The starting design is an 83-residue helical minibinder set against ribonuclease VapC from an Actinomycetes bacterium.

Target sequence: MDPPVTRWLADSSVAVPMVQASHAAHQRVREVVGKRSVGLPAHAAVETYSVLTRLPGDARLAPGDAATLLASRFPKRLALDADTQARLVDDLAAAHVAGGAVYDAIIALTARHHRSTLLTRDSRAAATYRALGVEFELVL

Starting binder: SEEEREAAQRTARFVRMSVPPEQAEELVAIAARAAEEGFDKDELKEAVYSYFERNGITDEVDQKVIFDALDRLKERLQAIRAQ

A model of the two together, with the target as the first chain:
């Protein structure tokens, strides 16, 4: 069995506190993650970018600054494979995944395709990850 | 000048993603002083990485992100003053 290209992937619930020093969970998340090399599913990178460009007040990053920070901290990005994308709507419908949960499922299916373990702080997203058979670790 | 102040403030906001606000301001001050004194990139690197060591900033990605931002600020400040 070949090792995965990237052992660890994060969703935005882990990626945001990892890159935002003022986040209440910043130190805790970095302590738990430790020296692990952590990549992002492509959709999680987009979600993280959205969060960083919408932070309140002086914490808000300009789009270029957010992109620079994410490229530096998370250079490894993994995309959902073309075959899964072609079946995605049908597979989501068959699994009864709807509304906002579809984005958690996209992240989960990306991690599953690459046989990565997904790091998350979001217990609701974790329910979707479990239902889709993705290995995940809660970072609390 | 106003342009210099705005550049420093933007850089401090970016650096605060990696360090506490007071450290971000101190690091920006290093870059501003380096611009005034005509430091080259290696001289700036020595000053900034000495600050990292003294203040326990050890994550290599944080160090690179911060240094690159400060180097850009130094170059920007020198360019403004040359106008």
């Amino acid at each position: 069995m070949d090792p995965p290209v990237t052992r660890w992937l994060a969703d935005s619930s882990v990626a945001v506190p990892m890159v935002q020093a003022s986040h209440a969970a910043h130190q805790r998340v970095r302590e738990v993650v430790g020296k692990r090399s952590v990549g992002l599913p492509a959709h999680a990178a987009v979600e993280t970018y959205s969060v960083l460009t919408r932070l309140p007040g002086d914490a808000r990053l300009a789009p270029g600054d957010a992109a620079t920070l994410l490229a530096s901290r998370f250079p490894k990005r993994l995309a959902l494979d073309a075959d899964t994308q072609a079946r995605l709507v049908d597979d989501l419908a068959a699994a009864h995944v709807a509304g906002g949960a579809v984005y958690d499922a996209i992240i989960a299916l990306t991690a599953r395709h690459h046989r990565s373990t997904l790091l998350t702080r979001d217990s609701r997203a974790a329910a979707t990850y479990r239902a889709l058979g993705v290995e995940f670790e809660l970072v609390l | 000048s106003e342009e210099e102040r705005e550049a420093a403030q933007r850089t401090a906001r970016f650096v605060r993603m990696s360090v506490p606000p007071e450290q971000a301001e101190e690091l920006v001050a290093i870059a501003a002083r380096a611009a005034e004194e005509g430091f080259d990139k290696d001289e700036l690197k020595e000053a900034v990485y000495s600050y990292f060591e003294r203040n326990g900033i050890t994550d290599e990605v944080d160090q690179k992100v911060i240094f690159d931002a400060l180097d850009r600020l130094k170059e920007r400040l020198q360019a403004i003053r040359a106008q």

Every structure here, and every gain, loss or tie, is a computational estimate rather than a measurement.

From the binder's first helix, Arg10 forms a salt bridge with target Asp65, Arg13 rests against target Asp58, and Phe14 lies over target Asp65 and Leu69. Binder Met17 nestles among target Gln20, Leu61 and Leu69, and makes a backbone-to-backbone hydrogen bond with target Ala21. Further along the binder, Asp59 in a loop and Val61 in the fourth helix meet target Arg73, while Asp62 pairs with target Arg30.

Each variant is built on, and compared with, the best design so far, called the incumbent. Edited residues always belong to the binder.

## Variant 1

Q: What follows from Phe14→Ile + Asp59→Phe? Phe14 covers target Asp65 and Leu69, and Asp59 pairs with target Arg73.

A: Predicted affinity is far lower, and no reliable binding arrangement emerges. Reshaping a packing residue and removing a salt bridge could each contribute.

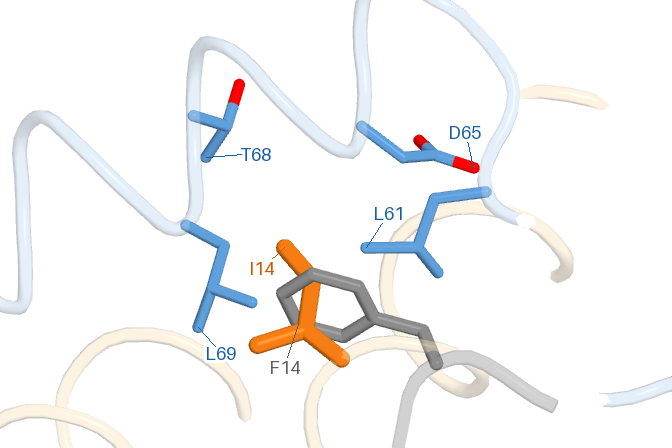
Phe14→Ile near target Asp65 and Leu69, with the old side chain gray, the new one orange and target residues blue. Each close-up shows one of several predicted models, with close polar atoms joined by dashes; the description keeps to bonds found in a majority of the models.

## Variant 2

Q: How does Phe14→Arg + Met17→Glu fare? Both original residues touch target Leu69, and Met17 also reaches target Gln20 and Leu61.

A: The pair is predicted to be severely damaging, leaving the binder's placement uncertain. Charges are probably costly against a leucine-rich surface, which cannot replace the water they shed.

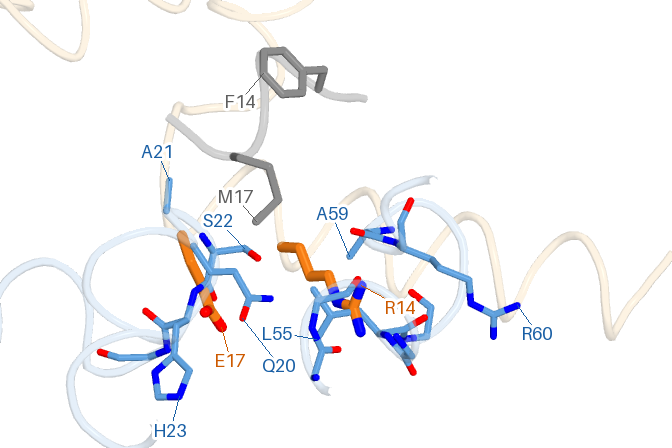
Met17→Glu + Phe14→Arg laid onto the earlier design's pose, near target residues including Gln20, Ala21 and Leu55.

## Variant 3

Q: Asp62 pairs with target Arg30, and Val65 grazes target Leu69 and Ser72. What about Asp62→Trp + Val65→Thr?

A: The variant underperforms badly in silico, with no dependable docking. Tryptophan cannot form the salt bridge and threonine adds polarity beside a leucine, so either may be responsible.

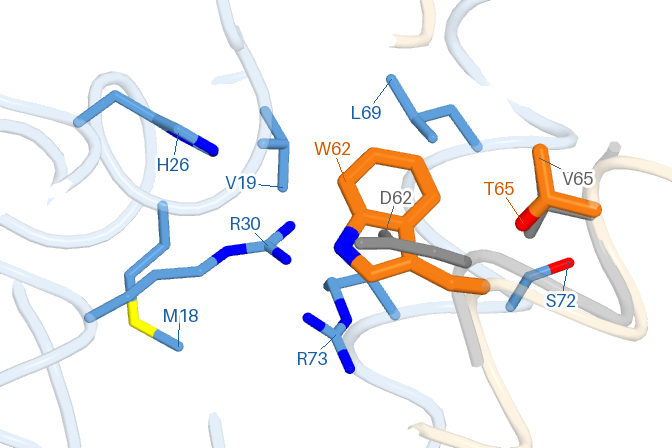
Asp62→Trp + Val65→Thr laid onto the earlier design's pose, near target Arg30, Leu69, Ser72 and Arg73.

## Variant 4

Q: Ser18, in the first helix, only brushes target Ala21. What does Ser18→Leu do?

A: It is predicted to boost binding and joins the incumbent. Leu18 lightly touches target Val19, Ala21 and Leu69. Binder Val61 gains contact with target Ser72, while binder Met17 leaves target Leu69. A nonpolar side chain probably suits these nonpolar neighbors better than a hydroxyl.

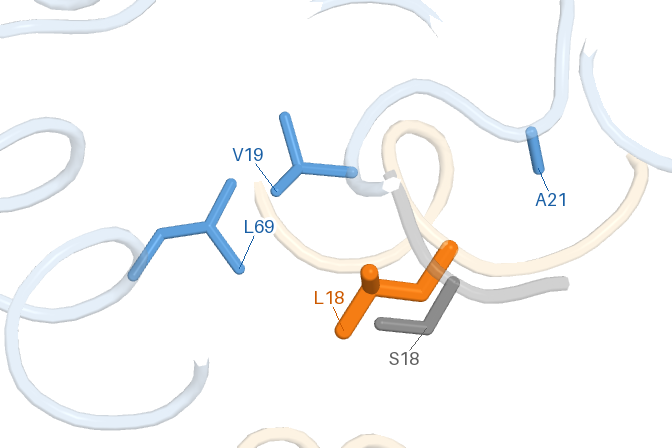
Ser18→Leu beside target Val19, Ala21 and Leu69.

## Variant 5

Q: Phe14 now rests on target Asp65, and Val61 on target Ser72 and Arg73. What comes of Phe14→Tyr + Val61→Trp?

A: Predicted affinity drops sharply. Tyr14 touches target Asp65 and Leu69, while Trp61 keeps target Ser72 but trades Arg73 for Pro75. Binder Arg16 loses a salt bridge to target Asp58. The added bulk may shift the binder's seating.

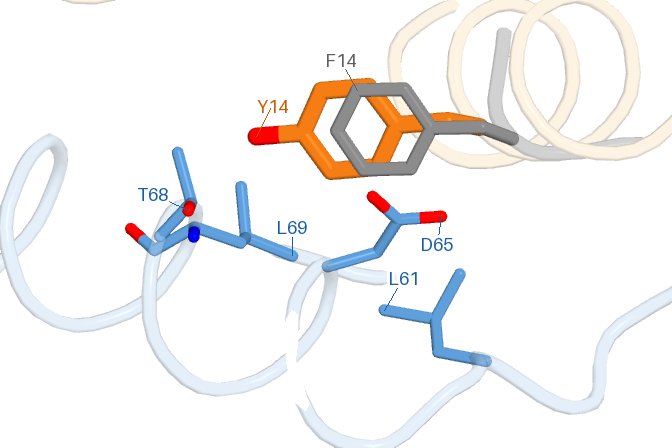
Phe14→Tyr with target Leu61, Asp65, Thr68 and Leu69.

## Variant 6

Q: Val61 sits against target Ser72 and Arg73. How does Val61→Asp compare?

A: It is predicted to diminish binding greatly, and no trustworthy complex results. A nearby arginine does not guarantee a salt bridge: this position seems to need nonpolar packing. Aspartate is also a poor helix former.

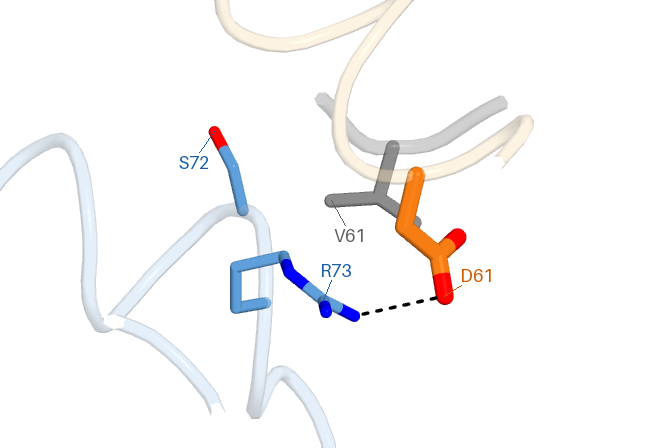
Val61→Asp beside target Ser72 and Arg73.

## Variant 7

Q: Thr11, in the first helix, has no lasting target contact. What is the effect of Thr11→Ala?

A: The edit is predicted to be tolerated, with no clear gain, and is not kept. Ala11 also stays clear of the target, which probably explains the tie.

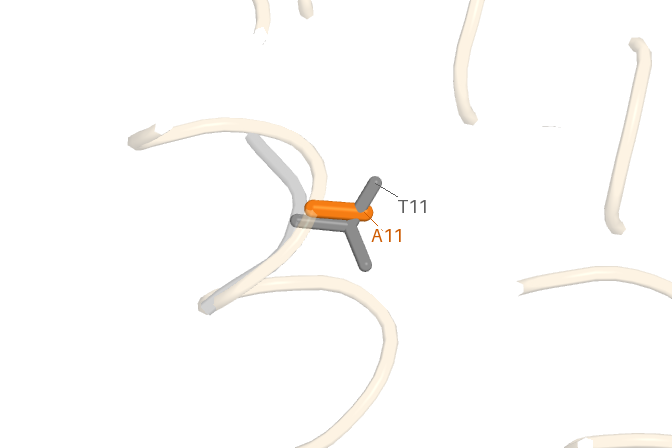
Thr11→Ala, with no target residue close enough to draw.

## Variant 8

Q: Leu18 grazes target Val19, Ala21 and Leu69, and Val61 meets target Ser72 and Arg73. What happens with Leu18→Lys + Val61→Ile?

A: Predicted affinity is much lower. Ile61 keeps valine's partners, and Lys18 lies against target Leu69 but brings its positive charge near target Arg30 and Arg73. Repulsion may outweigh the extra packing gained by binder Phe14, Met17 and Val65, though neither edit is tested alone.

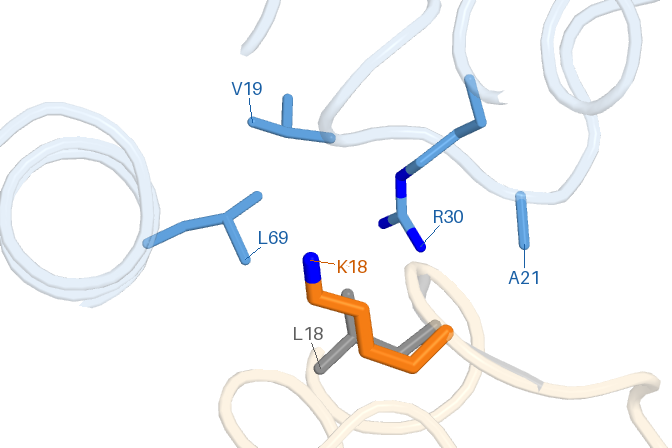
Leu18→Lys near target Val19, Ala21, Arg30 and Leu69.

## Variant 9

Q: Phe14 leans on target Asp65, while loop residue Phe39 has no steady target partner. How does Phe14→Leu + Phe39→Trp fare?

A: It outperforms the incumbent in silico, and both edits are carried forward. Leu14 touches target Leu61 as well as Asp65, while Trp39 stays off the interface. Binder Met17 gains target Val19 and Leu69, and binder Val65 settles against that same leucine. The smaller residue at 14 may allow a closer fit, but Trp39 could also help indirectly.

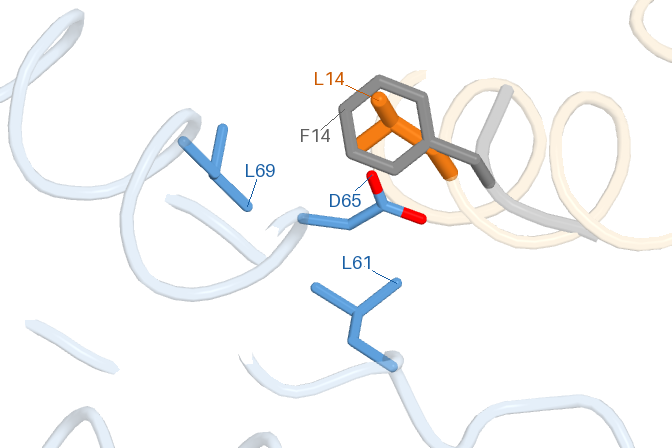
Phe14→Leu with target Leu61, Asp65 and Leu69.

## Variant 10

Q: Val61 still contacts target Ser72 and Arg73. What does Val61→Asp do in this background?

A: Again it is predicted to be highly damaging, with no settled placement. The repeat strengthens the inference that a carboxylate cannot replace valine's packing here.

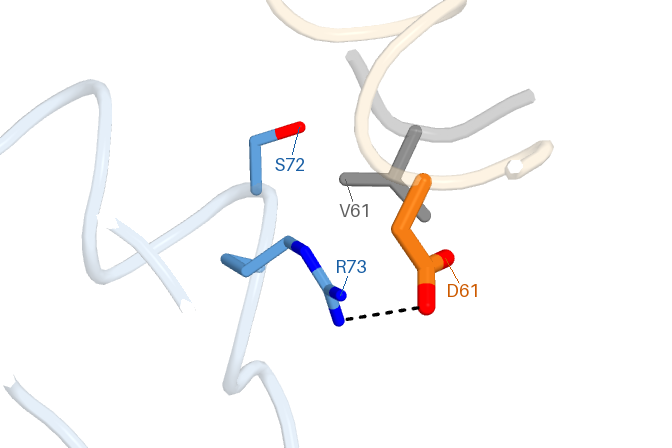
Val61→Asp next to target Ser72 and Arg73.

## Variant 11

Q: Arg10 pairs with target Asp65, and Leu14 touches target Leu61 and Asp65. What follows from Arg10→His + Leu14→Ile?

A: Predicted binding falls steeply, and the complex cannot be modelled reliably. Isoleucine branches closer to the backbone than leucine and may fit poorly, but histidine's share is unknown.

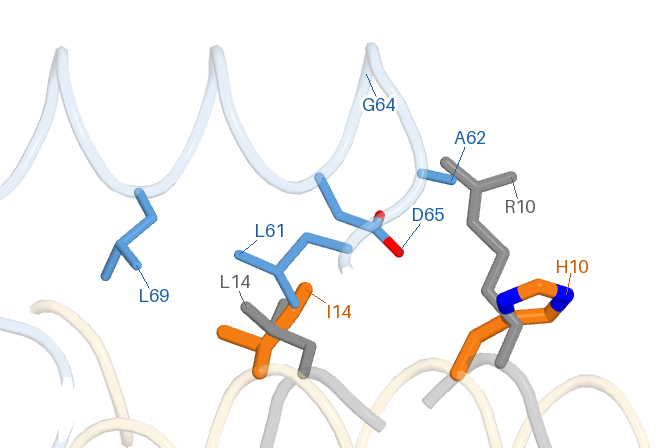
Leu14→Ile + Arg10→His near target Leu61, Asp65 and Leu69.

## Variant 12

Q: Arg13 skims target Asp58, Arg60 and Leu61, and Leu14 lies on target Leu61 and Asp65. What about Arg13→Leu + Leu14→Met?

A: This variant underperforms heavily in silico and finds no convincing position. Losing a positive charge near target Asp58 may matter, as may methionine's longer, more flexible shape.

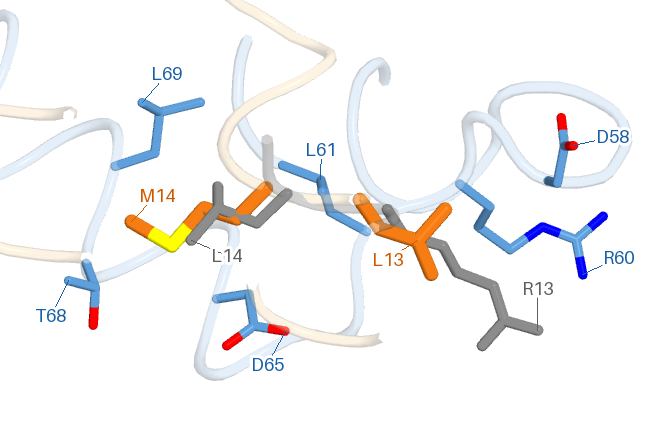
Leu14→Met + Arg13→Leu near target Asp58, Arg60, Leu61 and Asp65.

## Variant 13

Q: Leu14 contacts target Leu61 and Asp65, and Arg16 forms a salt bridge with target Asp58. How does Leu14→Gln + Arg16→Ser compare?

A: The edits are predicted to diminish binding drastically, leaving the docking unresolved. One puts a polar amide at a packing position and the other removes a charge partner, so both are plausible causes.

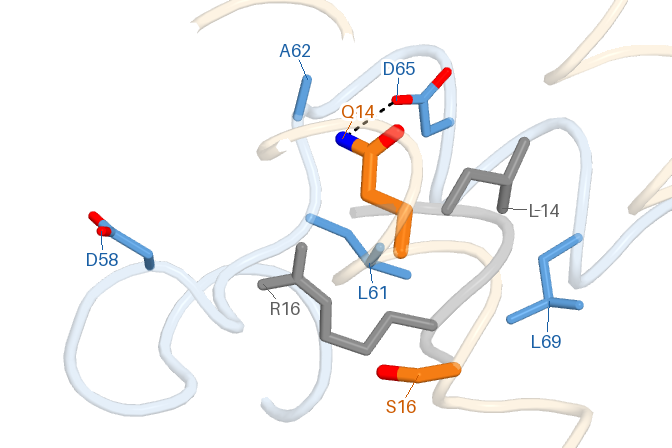
Leu14→Gln + Arg16→Ser near target Asp58, Leu61 and Asp65.

## Variant 14

Q: Asp62 now pairs with target Arg30 and Arg73, while Arg72, in the same binder helix, has no stable target contact. What comes of Asp62→Glu + Arg72→Thr?

A: Predicted affinity is far lower, without a credible bound arrangement. Glutamate keeps the charge, but its extra length may misplace it. Threonine could also unsettle the helix.

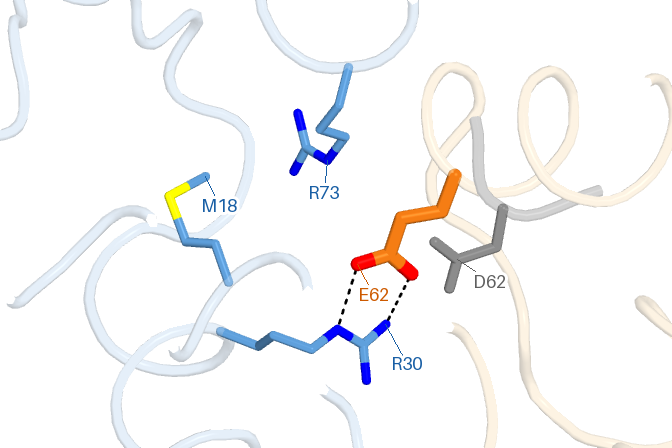
Asp62→Glu with target Met18, Arg30 and Arg73.

## Variant 15

Q: Arg10 makes a salt bridge with target Asp65. What does Arg10→Asn do?

A: It is predicted to be tolerated, about level with the incumbent, and is not kept. Asn10 only grazes target Asp65, so the salt bridge appears dispensable. That shifts suspicion in variant 11 toward Ile14, although histidine may behave differently from asparagine.

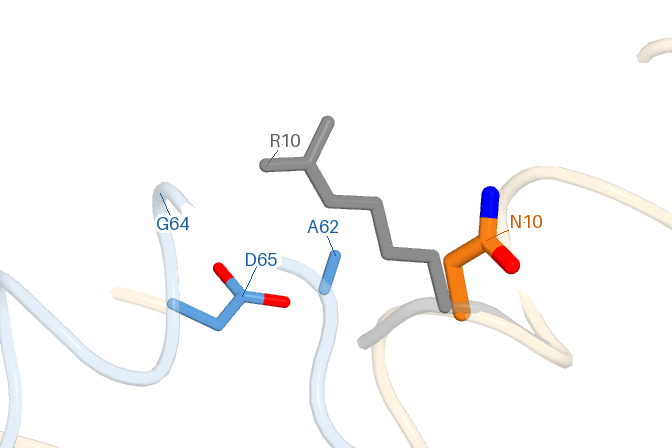
Arg10→Asn beside target Ala62, Gly64 and Asp65.

## Variant 16

Q: Neither Thr11 nor Ile66, in the fourth helix, steadily touches the target. What happens with Thr11→Ala + Ile66→Ala?

A: The pair is predicted to be advantageous, and both edits enter the incumbent. Neither alanine contacts the target. Binder Arg10 gains packing against target Asp65, and binder Arg16 hydrogen-bonds to the backbone of target Asp58. Meanwhile, binder Met17 loses target Leu52 and binder Val65 loses target Leu69.

These shifts do not clearly explain the gain. Thr11→Ala alone was neutral in an earlier background, which hints at Ile66→Ala or the combination, perhaps acting through the binder's own helices.

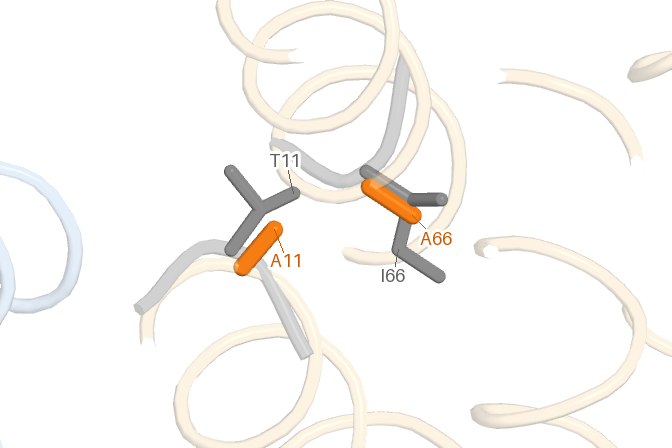
Thr11→Ala + Ile66→Ala, with no target residue close enough to draw.

## Variant 17

Q: Arg16 hydrogen-bonds to the backbone of target Asp58. How does Arg16→Lys fare?

A: Predicted affinity is essentially unchanged, and the incumbent stays. Lys16 forms a salt bridge with target Asp58, apparently exchanging one useful polar contact for another.

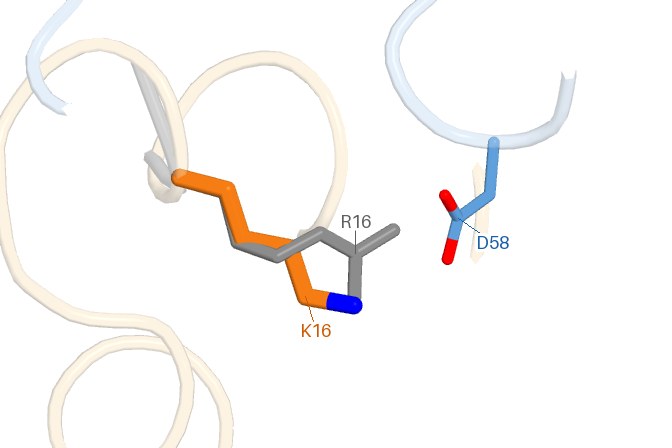
Arg16→Lys beside target Asp58.

## Variant 18

Q: Asp62 bridges target Arg30 and Arg73. What is the effect of Asp62→Thr?

A: It is predicted to diminish binding sharply. Thr62 retains only a hydrogen bond to target Arg73, and binder Asp59 loses its salt bridge with target Arg30. A neutral hydroxyl seems a poor substitute for a well-placed carboxylate between arginines.

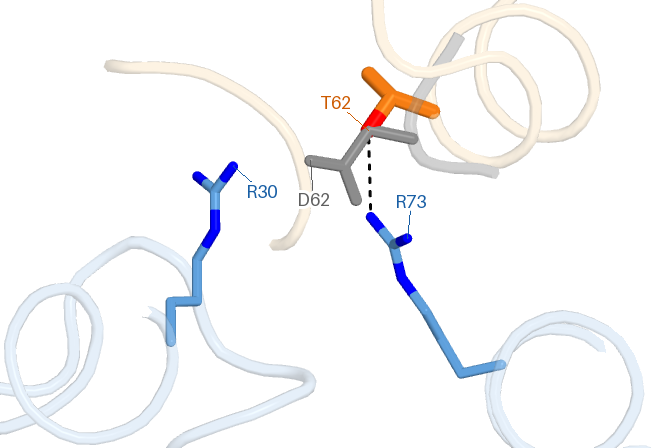
Asp62→Thr with target Arg30 and Arg73.

## Variant 19

Q: Glu22, in the second helix, and Asp40, in a loop, have no persistent target contacts. What follows from Glu22→Lys + Asp40→Thr?

A: The pair is predicted to be tolerated but brings no gain and is not kept. Both new residues stay off the interface, probably explaining the tie, although binder Arg16 loses its hydrogen bond to the backbone of target Asp58.

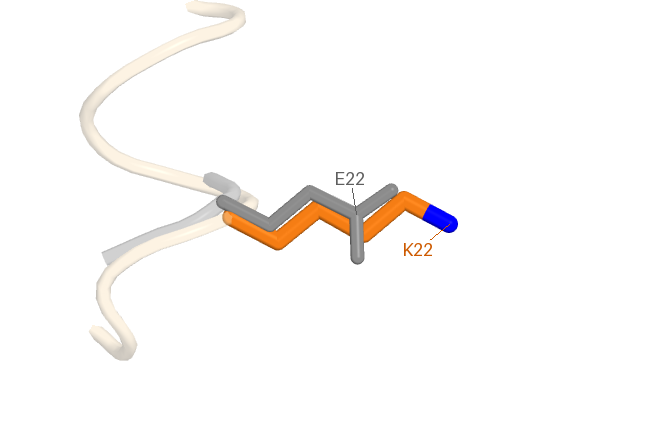
Glu22→Lys, with no target residue close enough to draw.

## What the target wants

The best design is variant 16, carrying Thr11→Ala + Phe14→Leu + Ser18→Leu + Phe39→Trp + Ile66→Ala. Its predicted affinity is far higher than the starting design's, and its interface is modelled with confidence.

Final binder: SEEEREAAQRAARLVRMLVPPEQAEELVAIAARAAEEGWDKDELKEAVYSYFERNGITDEVDQKVAFDALDRLKERLQAIRAQ

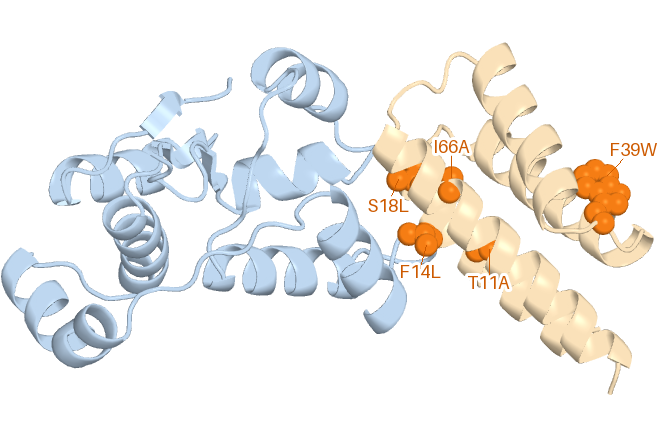
The final complex, with the target pale blue, the binder pale orange and side chains that differ from the start as orange spheres.

The predictions favor nonpolar side chains along the binder's first helix. Met17 lies among target Val19, Gln20, Leu55, Leu61 and Leu69, with its backbone bonded to target Ala21. Leucine is preferred over serine at binder position 18. Leucine also appears best at 14, against target Leu61 and Asp65, although every edit there came with another.

Facing target Arg30 and Arg73, the predictions favor aspartates at binder positions 59 and 62, with the firmer evidence at 62. Between them, compact, nonpolar Val61 rests on target Ser72 and Arg73.

The polar edge is more forgiving: binder position 10 accepts asparagine, and 16 accepts lysine. Binder Trp39, Ala11 and Ala66 accompany predicted gains without touching the target.

The predictions argue most directly against aspartate at binder position 61 and against trading the carboxylate at 62 for threonine. Paired edits also suggest avoiding charges at 14 and 17, extra bulk at 14 and 61, and a positive charge at 18, near the target's arginines.